# Reading a nanobody interface with a RelE/StbE toxin

The target is a bacterial RelE/StbE replicon stabilization toxin, or possibly one domain of it: MSKDNTHKITWTNKAQKDLRKIPINNVKQILIKIDELEHPRNKWSKKIEKLAKHQYDYRMRVGNYRVMFDLNKTAKIVHIEKIGKRDGNTY

The binder is a nanobody that starts as: QVQLQESGGGLVQAGGSLRLSCAASGSVSYYIMMDWDRQAPGKQRELVATINKNGITIYADSVKGRFTISRDNAKNTVYLQMNSLKPEDTAVYYCNALMRTRGRPPYDYWGQGTQVTVSS

This is the structural model for those sequences.
């Protein structure tokens, strides 16, 4: 059954420290969107981009913020690596 | 349906402490996060502290270092420990639970609020 495909969310220390620098209302929205990642879909929303040739698998947009995460479908883990605003490292 | 019951409000002198409780009952499956918000007279409601189901806690800048949110999963209860209280903390404090129901958008449930008054 597809409902057994629930993924565990795990967090780097970096991502947790990133959250604590963000205004709390924005963090709430980010956490809501991260919770949605527990239930991977065959087709992600257009706010989620698979990254090629990058150290992280995916980037998700939440307002002015970007959440970098990795997906291991075999282990059923979503690993939150980093959260940034205007993080120009992608340019 | 989810019901939220706040308790622990009251009158306290500046520098004092209070502990608020929010007990959740009913259909509490698919909990995403629980929050404490507050609203002072004439002001907009503001988010004070949040705790998600993974145990991540985040605070408004105005309360960092003074307030602590925690959760007792066995009791479905969320607490707000408020230390070093200031007159500016005077407000009605509301508990909120954000629930994800299968096949529906997440829905917020609110308690009725508990008054906190900090006198100088």
């Amino acid at each position: 059954m597809s409902k057994d495909n629930t993924h565990k969310i795990t967090w780097t220390n970096k991502a947790q420290k990133d959250l604590r620098k963000i205004p709390i209302n924005n963090v709430k929205q980010i956490l809501i969107k991260i919770d949605e990642l527990e239930h991977p879909r065959n087709k992600w929303s257009k706010k989620i981009e698979k990254l090629a040739k990058h150290q992280y698998d995916y980037r998700m947009r939440v307002g002015n913020y970007r959440v970098m995460f990795d997906l291991n479908k075999t282990a059923k883990i979503v690993h939150i690596e980093k959260i940034g605003k205007r993080d120009g490292n992608t340019y | 349906q989810v019901q939220l019951q706040e308790s622990g409000g009251g009158l306290v002198q500046a520098g004092g402490s209070l502990r608020l409780s929010c007990a959740a009952s009913g259909s509490v499956s698919y909990y995403i996060m629980m929050d404490w918000d507050r609203q002072a007279p004439g002001k907009q409601r503001e988010l004070v502290a949040t705790i998600n189901k993974n145990g991540i806690t985040i605070y408004a800048d105005s309360v960092k270092g003074r307030f602590t949110i925690s959760r007792d999963n066995a009791k479905n209860t969320v607490y707000l420990q408020m230390n070093s209280l200031k007159p500016e903390d005077t407000a009605v404090y509301y508990c909120n639970a954000l629930m994800r129901t299968r096949g529906r958008p997440p829905y917020d449930y609110w308690g009725q609020g508990t008054q906190v008054t900090v006198s100088s």

The modelled site is mainly helical. It includes the target's nonpolar L19, I24, V27, L31 and I32, its positive K28 and its negative D35, E36 and E38, with I9 and W11 on a nearby strand. Numbering is sequential along each chain, not by an antibody scheme. Both chains start with an I32 and a D35, so watch whose residue is meant.

All structures and binding effects here are computed, and only experiments could confirm them. Each variant is compared with the working design, the best so far, and its changes are dropped unless it takes that place.

## The contacts around target K28 and D35

We begin with Y to D at position 59 and N to W at position 96. The binder's Y59 only grazes target I24, and its N96 grazes target K28. The pair is predicted to be harmful. W96 packs against K28 and D59 still grazes I24, but binder K64 loses its hydrogen bond to the backbone of target R20. The added packing may not repay that loss.

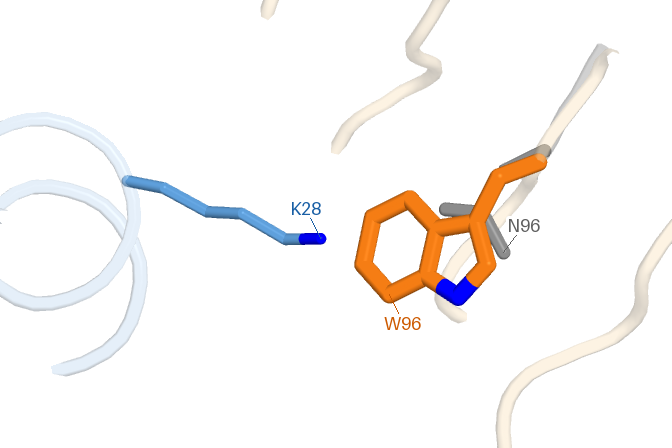
N to W at position 96 beside target K28, with the old side chain gray, the new one orange and target residues blue. Throughout, dashed lines are the polar contacts of just the one model drawn; only those that persist from model to model count as bonds in the text.

Next come I to Q at position 32, where the binder's isoleucine rests on target D35, and T to Q at position 57, where its threonine brushes target R20. The prediction is that this is harmful. Q32 hardly reaches D35, and Q57 makes no steady contact. Binder K53 and R100 lose their salt bridges to target D35, and binder I58 stops packing on R20. A nonpolar residue at 32 may help seat the neighboring charge pairs.

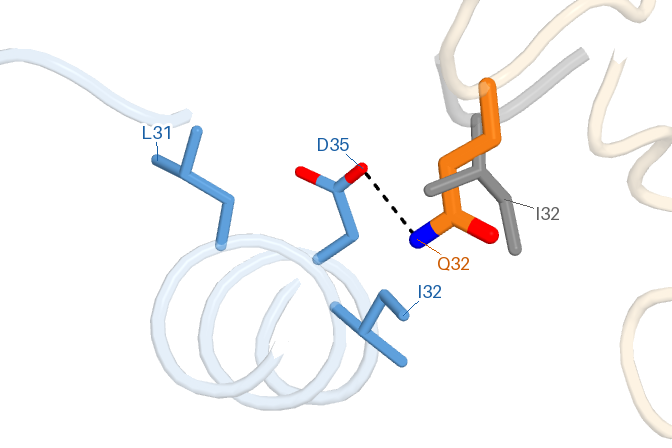
I to Q at position 32, with target L31, I32 and D35.

Another variant combines I to K at position 32 with D to L at position 35. Binder I32 lies against target D35, while binder D35 packs against target K28 and forms a salt bridge with it. Together the changes are predicted to be very harmful. No reliable pose emerges, so there are no contacts to read. Leucine cannot form a salt bridge, which is one plausible cause.

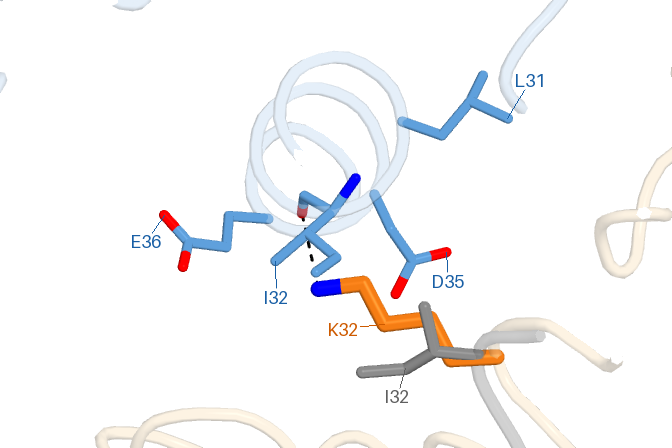
I to K at position 32, with target L31, I32, D35 and E36.

D to F at position 35 replaces the same partner of target K28, alongside Y to F at position 59, at the fringe of target I24. This variant is predicted to be harmful. F59 keeps its light touch and F35 packs against K28, but the salt bridge is gone, as is binder L47's packing on that lysine. A ring can cover a lysine's carbon chain, yet it seems a poor substitute for an opposite charge.

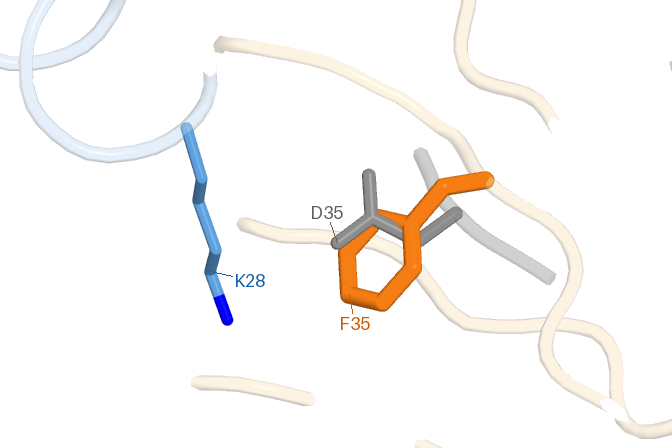
D to F at position 35, with target K28.

## CDR2 and the flanking loops

In CDR2, I to Q at position 56 comes with I to F at position 58. Binder I56 sits against target W11 and Q16, and I58 against target L19, R20, I24 and V27. The combination is predicted to be helpful and becomes the working design. Q56 retains W11. F58 keeps L19, I24 and V27 and trades R20 for L31, while binder K64 loses its backbone hydrogen bond. The larger ring probably fills this nonpolar patch better, although the two changes cannot be separated.

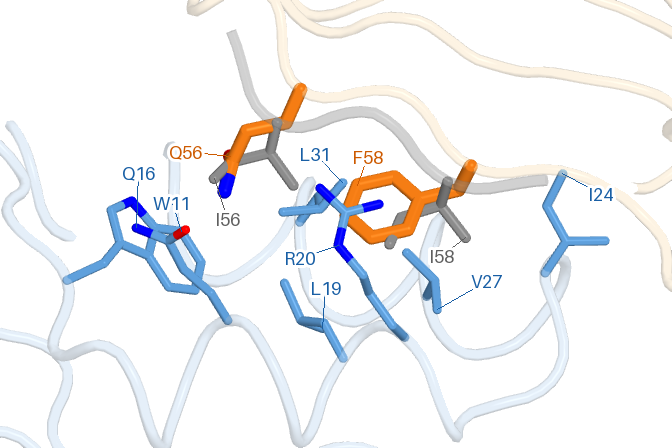
I to F at position 58 and I to Q at position 56, with target W11, Q16, L19, R20, I24, V27 and L31.

The following variant has Y to V at position 30 and L to Y at position 98. The binder's Y30 skims target D35, E38 and H39, and its L98 packs against target I32. The pair is predicted to be harmless but no better, so the working design stands. V30 has no steady contact, Y98 still meets target I32, and binder N96 gains a hydrogen bond to target K28. Both positions appear to have some latitude.

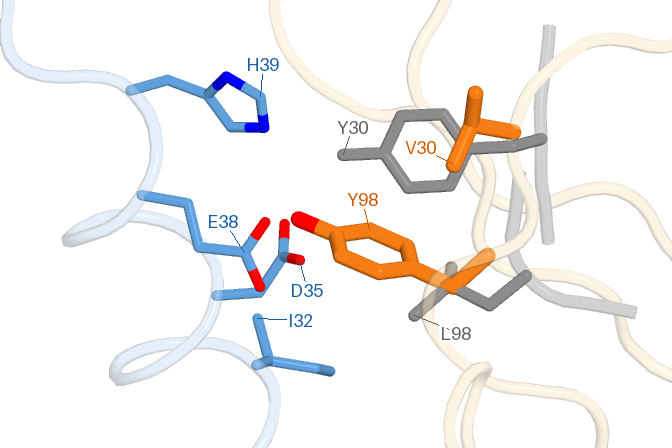
Y to V at position 30 and L to Y at position 98, with target I32, D35, E38 and H39.

D to W at position 35 again alters the binder's salt bridge partner for target K28, now with Y to N at position 59, which grazes target I24. The predicted effect is harmful. N59 loses touch, W35 packs against I24 and K28 without a salt bridge, and the pose shifts. Binder I32, L98 and P106 gain packing on target L31, K28 and I32, respectively, but binder L47 leaves K28, and T50 and F58 leave I24. The bulky ring may be levering the binder out of place.

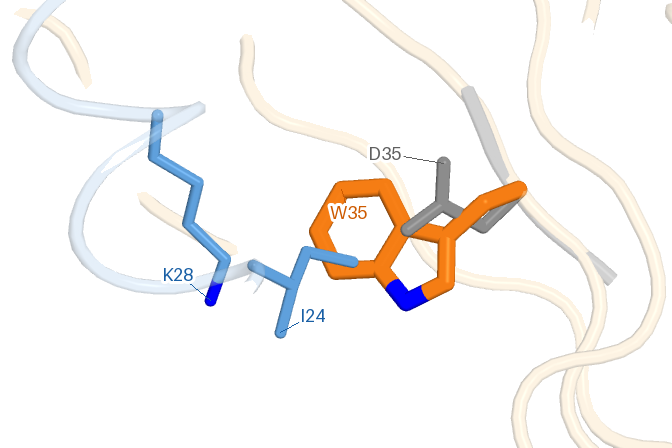
W replacing D at position 35, with target I24 and K28 and the old binder laid onto the new pose.

Now take Y to F at position 30, which lightly touches target D35, E38 and H39, and D to K at position 35, which pairs with target K28. These are predicted to be very harmful. The model settles on no trustworthy pose. Repulsion between the new lysine and K28 is a likelier cause than the missing hydroxyl at 30.

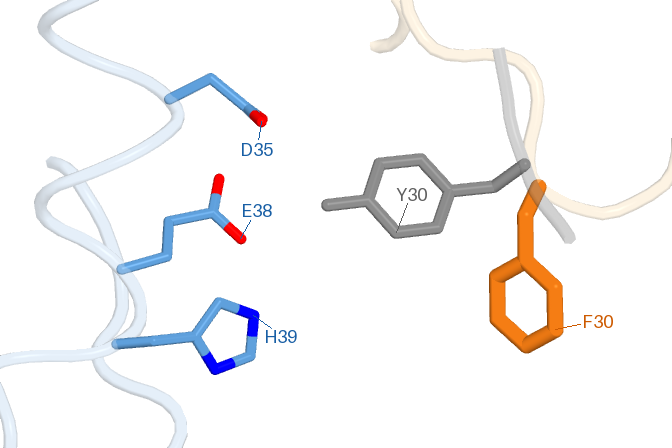
Y to F at position 30 near target D35, E38 and H39, with the variant laid onto the earlier design's pose.

D to E at position 35 lengthens the acid facing target K28, and R to K at position 102 alters a residue that just brushes target M1 and S2. This variant is predicted to be very harmful. Although both charges are preserved, no dependable pose results. Aspartate's short reach may matter as well as its charge, but a role for binder R102 cannot be excluded.

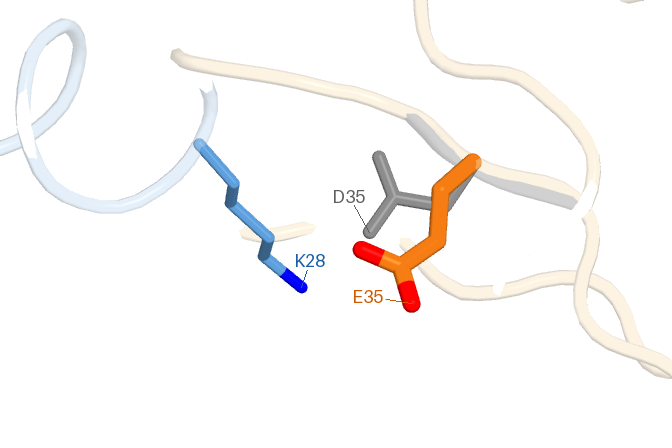
D to E at position 35 near target K28, with the variant laid onto the earlier design's pose.

## The target's nonpolar face and acidic edge

Binder M33 packs against target K28, L31 and I32, and binder K53 forms salt bridges with target D35 and E38. The changes are M to L at position 33 and N in place of K at position 53. A very harmful effect is predicted, and the pose becomes uncertain. Leucine stays nonpolar, whereas asparagine gives up both charge and reach, so suspicion falls mainly on position 53.

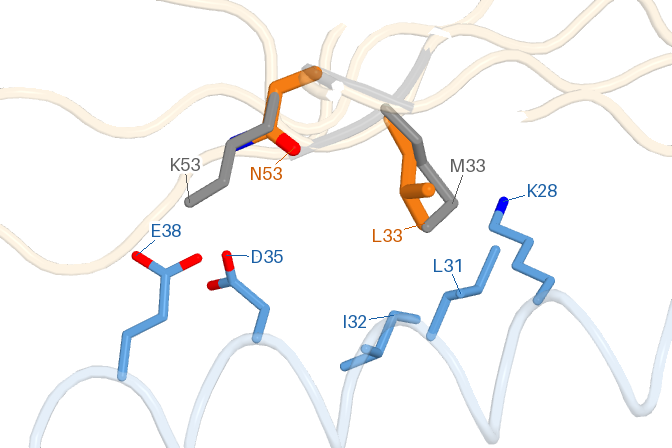
M to L at position 33 and K to N at position 53 near target K28, L31, I32, D35 and E38, with the variant laid onto the earlier design's pose.

One variant joins Y to L at position 30, F to M at position 58 and Y to F at position 59. Binder F58 covers target L19, I24, V27 and L31, while Y30 only skims the acidic edge and Y59 skims I24. The set is predicted to be very harmful. L30 makes no steady contact, F59 still grazes I24, and M58 trades L31 for R20. Flexible methionine may fill the patch less well than a ring, but the contacts hardly explain so large a drop.

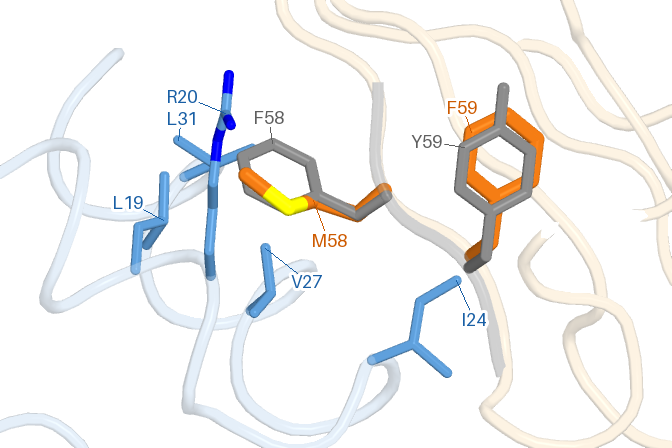
F to M at position 58 and Y to F at position 59, with target L19, R20, I24, V27 and L31.

Y to I at position 31 alters a binder residue with no steady target contact, and N to F at position 52 alters one that just reaches target L31. In the prediction, this pair is very harmful. Binder I31 remains out of contact, F52 packs against target V27 and L31, and the pose moves. Binder I32, M33 and N96 gain contacts, but binder D35 and L47 stop packing on target K28, and T50 on I24. That rearrangement may be the cost, and either change could drive it.

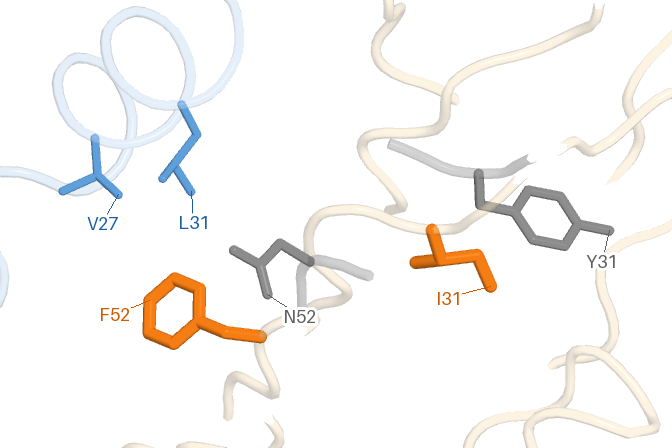
N to F at position 52 and Y to I at position 31, with target V27 and L31.

## The target's strand and neighboring helix

I to V at position 32 trims the binder residue resting on target D35, and N to Q at position 54 extends one with no steady contact. The pair is predicted to be helpful, and both changes enter the working design. V32 keeps its packing, while Q54 hydrogen bonds to target W11 and the backbone of target I9. Glutamine's extra carbon probably brings its amide within reach of the strand, though valine may also contribute.

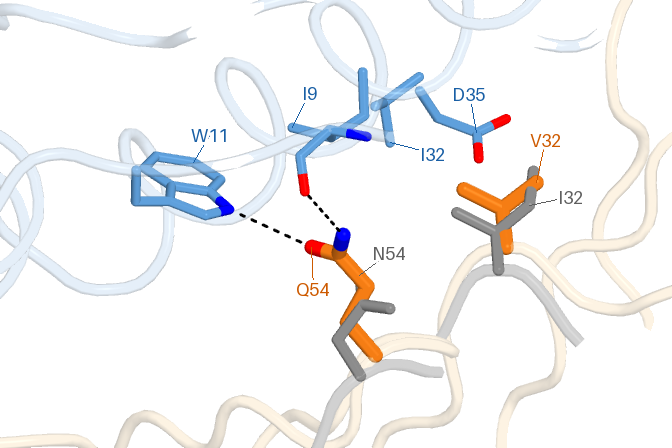
I to V at position 32 and N to Q at position 54, with target I9, W11, I32 and D35.

Consider M to T at position 33, K to H at position 53 and R to L at position 100. Binder M33 now packs against target K28 and L31. Binder K53 forms salt bridges with target D35 and E38, and R100 with target D35 and E36. The prediction is very harmful, with no credible pose. Histidine is mostly neutral and leucine uncharged, so the acidic edge probably loses its partners, while threonine offers less nonpolar surface.

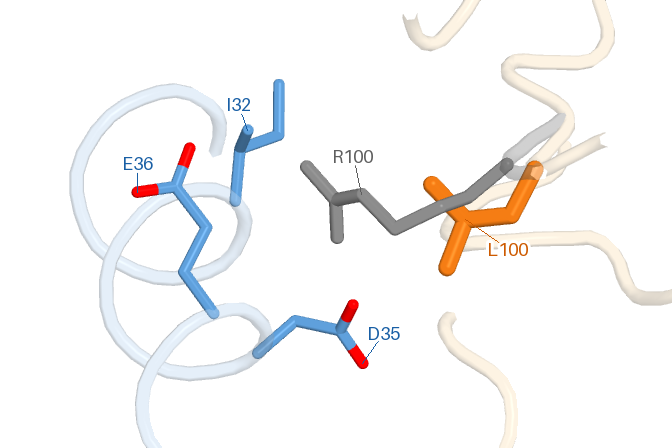
R to L at position 100 near target I32, D35 and E36, with the variant laid onto the earlier design's pose.

M to L at position 33 returns, with N to Y at position 52 and L to V at position 98. Binder M33 lies against target K28 and L31, N52 grazes L31, and L98 meets target I32. This set is predicted to be helpful and becomes the working design. L33 and V98 preserve those contacts, and Y52 packs against L31. Binder N96 gains a hydrogen bond to K28, while Q56 leaves target W11. Fuller coverage of L31 may help, although no single change is isolated. Since L33 and a ring at 52 are tolerated here, their earlier results may reflect the accompanying changes or, at 52, the difference between F and Y.

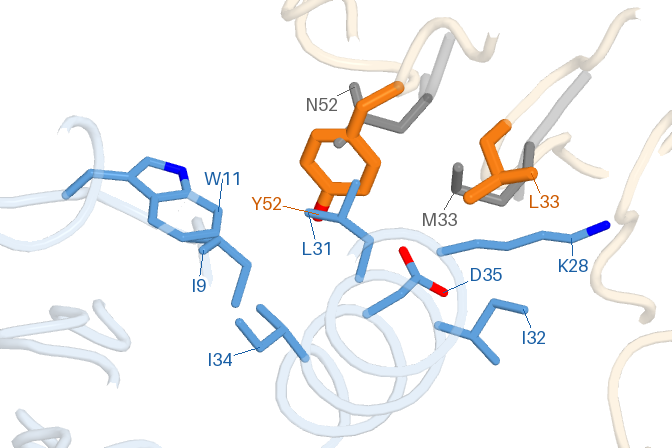
M to L at position 33 and N to Y at position 52, with target I9, W11, K28, L31, I32, I34 and D35.

In CDR3, V to Y at position 98 accompanies R to K at position 100. Binder V98 touches target I32, while R100 forms a salt bridge with target D35 and packs against E36. The pair is predicted to be harmless, with no real gain, and is not kept. Y98 holds the same contact. K100 forms salt bridges with target D35 and E38 and hydrogen bonds to that D35's backbone, and binder Y52 adds packing and a hydrogen bond to the same aspartate. Either positive side chain seems to suit this edge.

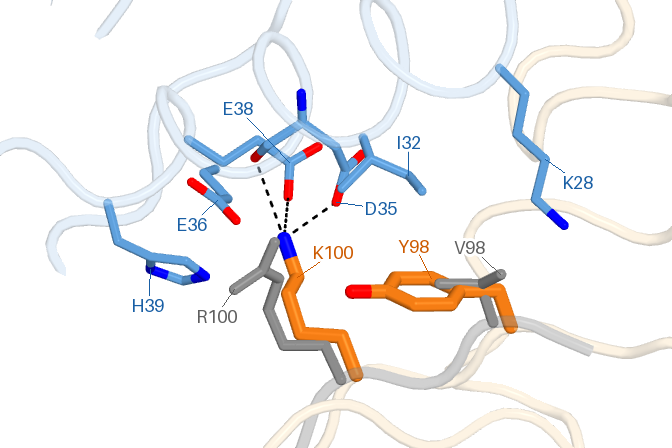
R to K at position 100 and V to Y at position 98, with target K28, I32, D35, E36, E38 and H39.

## What the target wants

The best design carries V32, L33, Y52, Q54, Q56, F58 and V98. It is predicted to be far better than the start, with a confidently modelled interface.

Its sequence is: QVQLQESGGGLVQAGGSLRLSCAASGSVSYYVLMDWDRQAPGKQRELVATIYKQGQTFYADSVKGRFTISRDNAKNTVYLQMNSLKPEDTAVYYCNAVMRTRGRPPYDYWGQGTQVTVSS

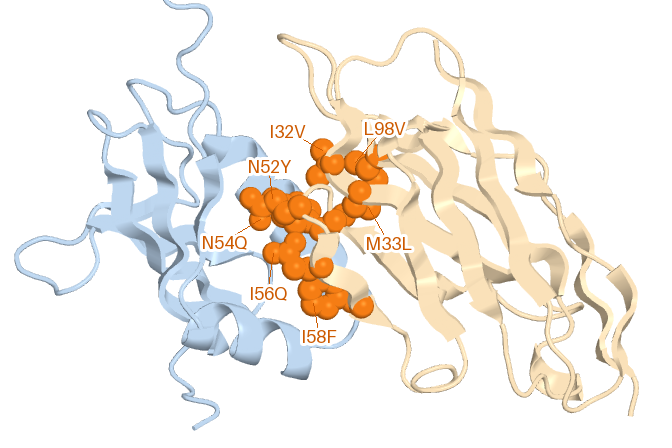
The whole final complex, with the target pale blue, the binder pale orange and side chains that differ from the start as orange spheres.

The predictions favor a nonpolar center flanked by matched charges. On the binder, they favor F58 over target L19, I24, V27 and L31, with L33 and Y52 also covering L31 and L47 and T50 resting on I24. Binder position 32 suits a compact nonpolar residue, while 98 accepts L, V or Y against target I32. At the rim, binder Q54 reaches the target's strand and N96 hydrogen bonds to target K28.

For the charges, the predictions favor aspartate at binder position 35 opposite target K28, lysine at 53, and arginine or lysine at 100 facing the target's acidic edge. Every variant replacing binder D35 or K53 fares worse, even the one with glutamate at 35, though each carries other changes too. The predictions argue against removing these charge pairs, placing long polar residues at binder position 32, or adding bulk that displaces the packing on target I24 and K28.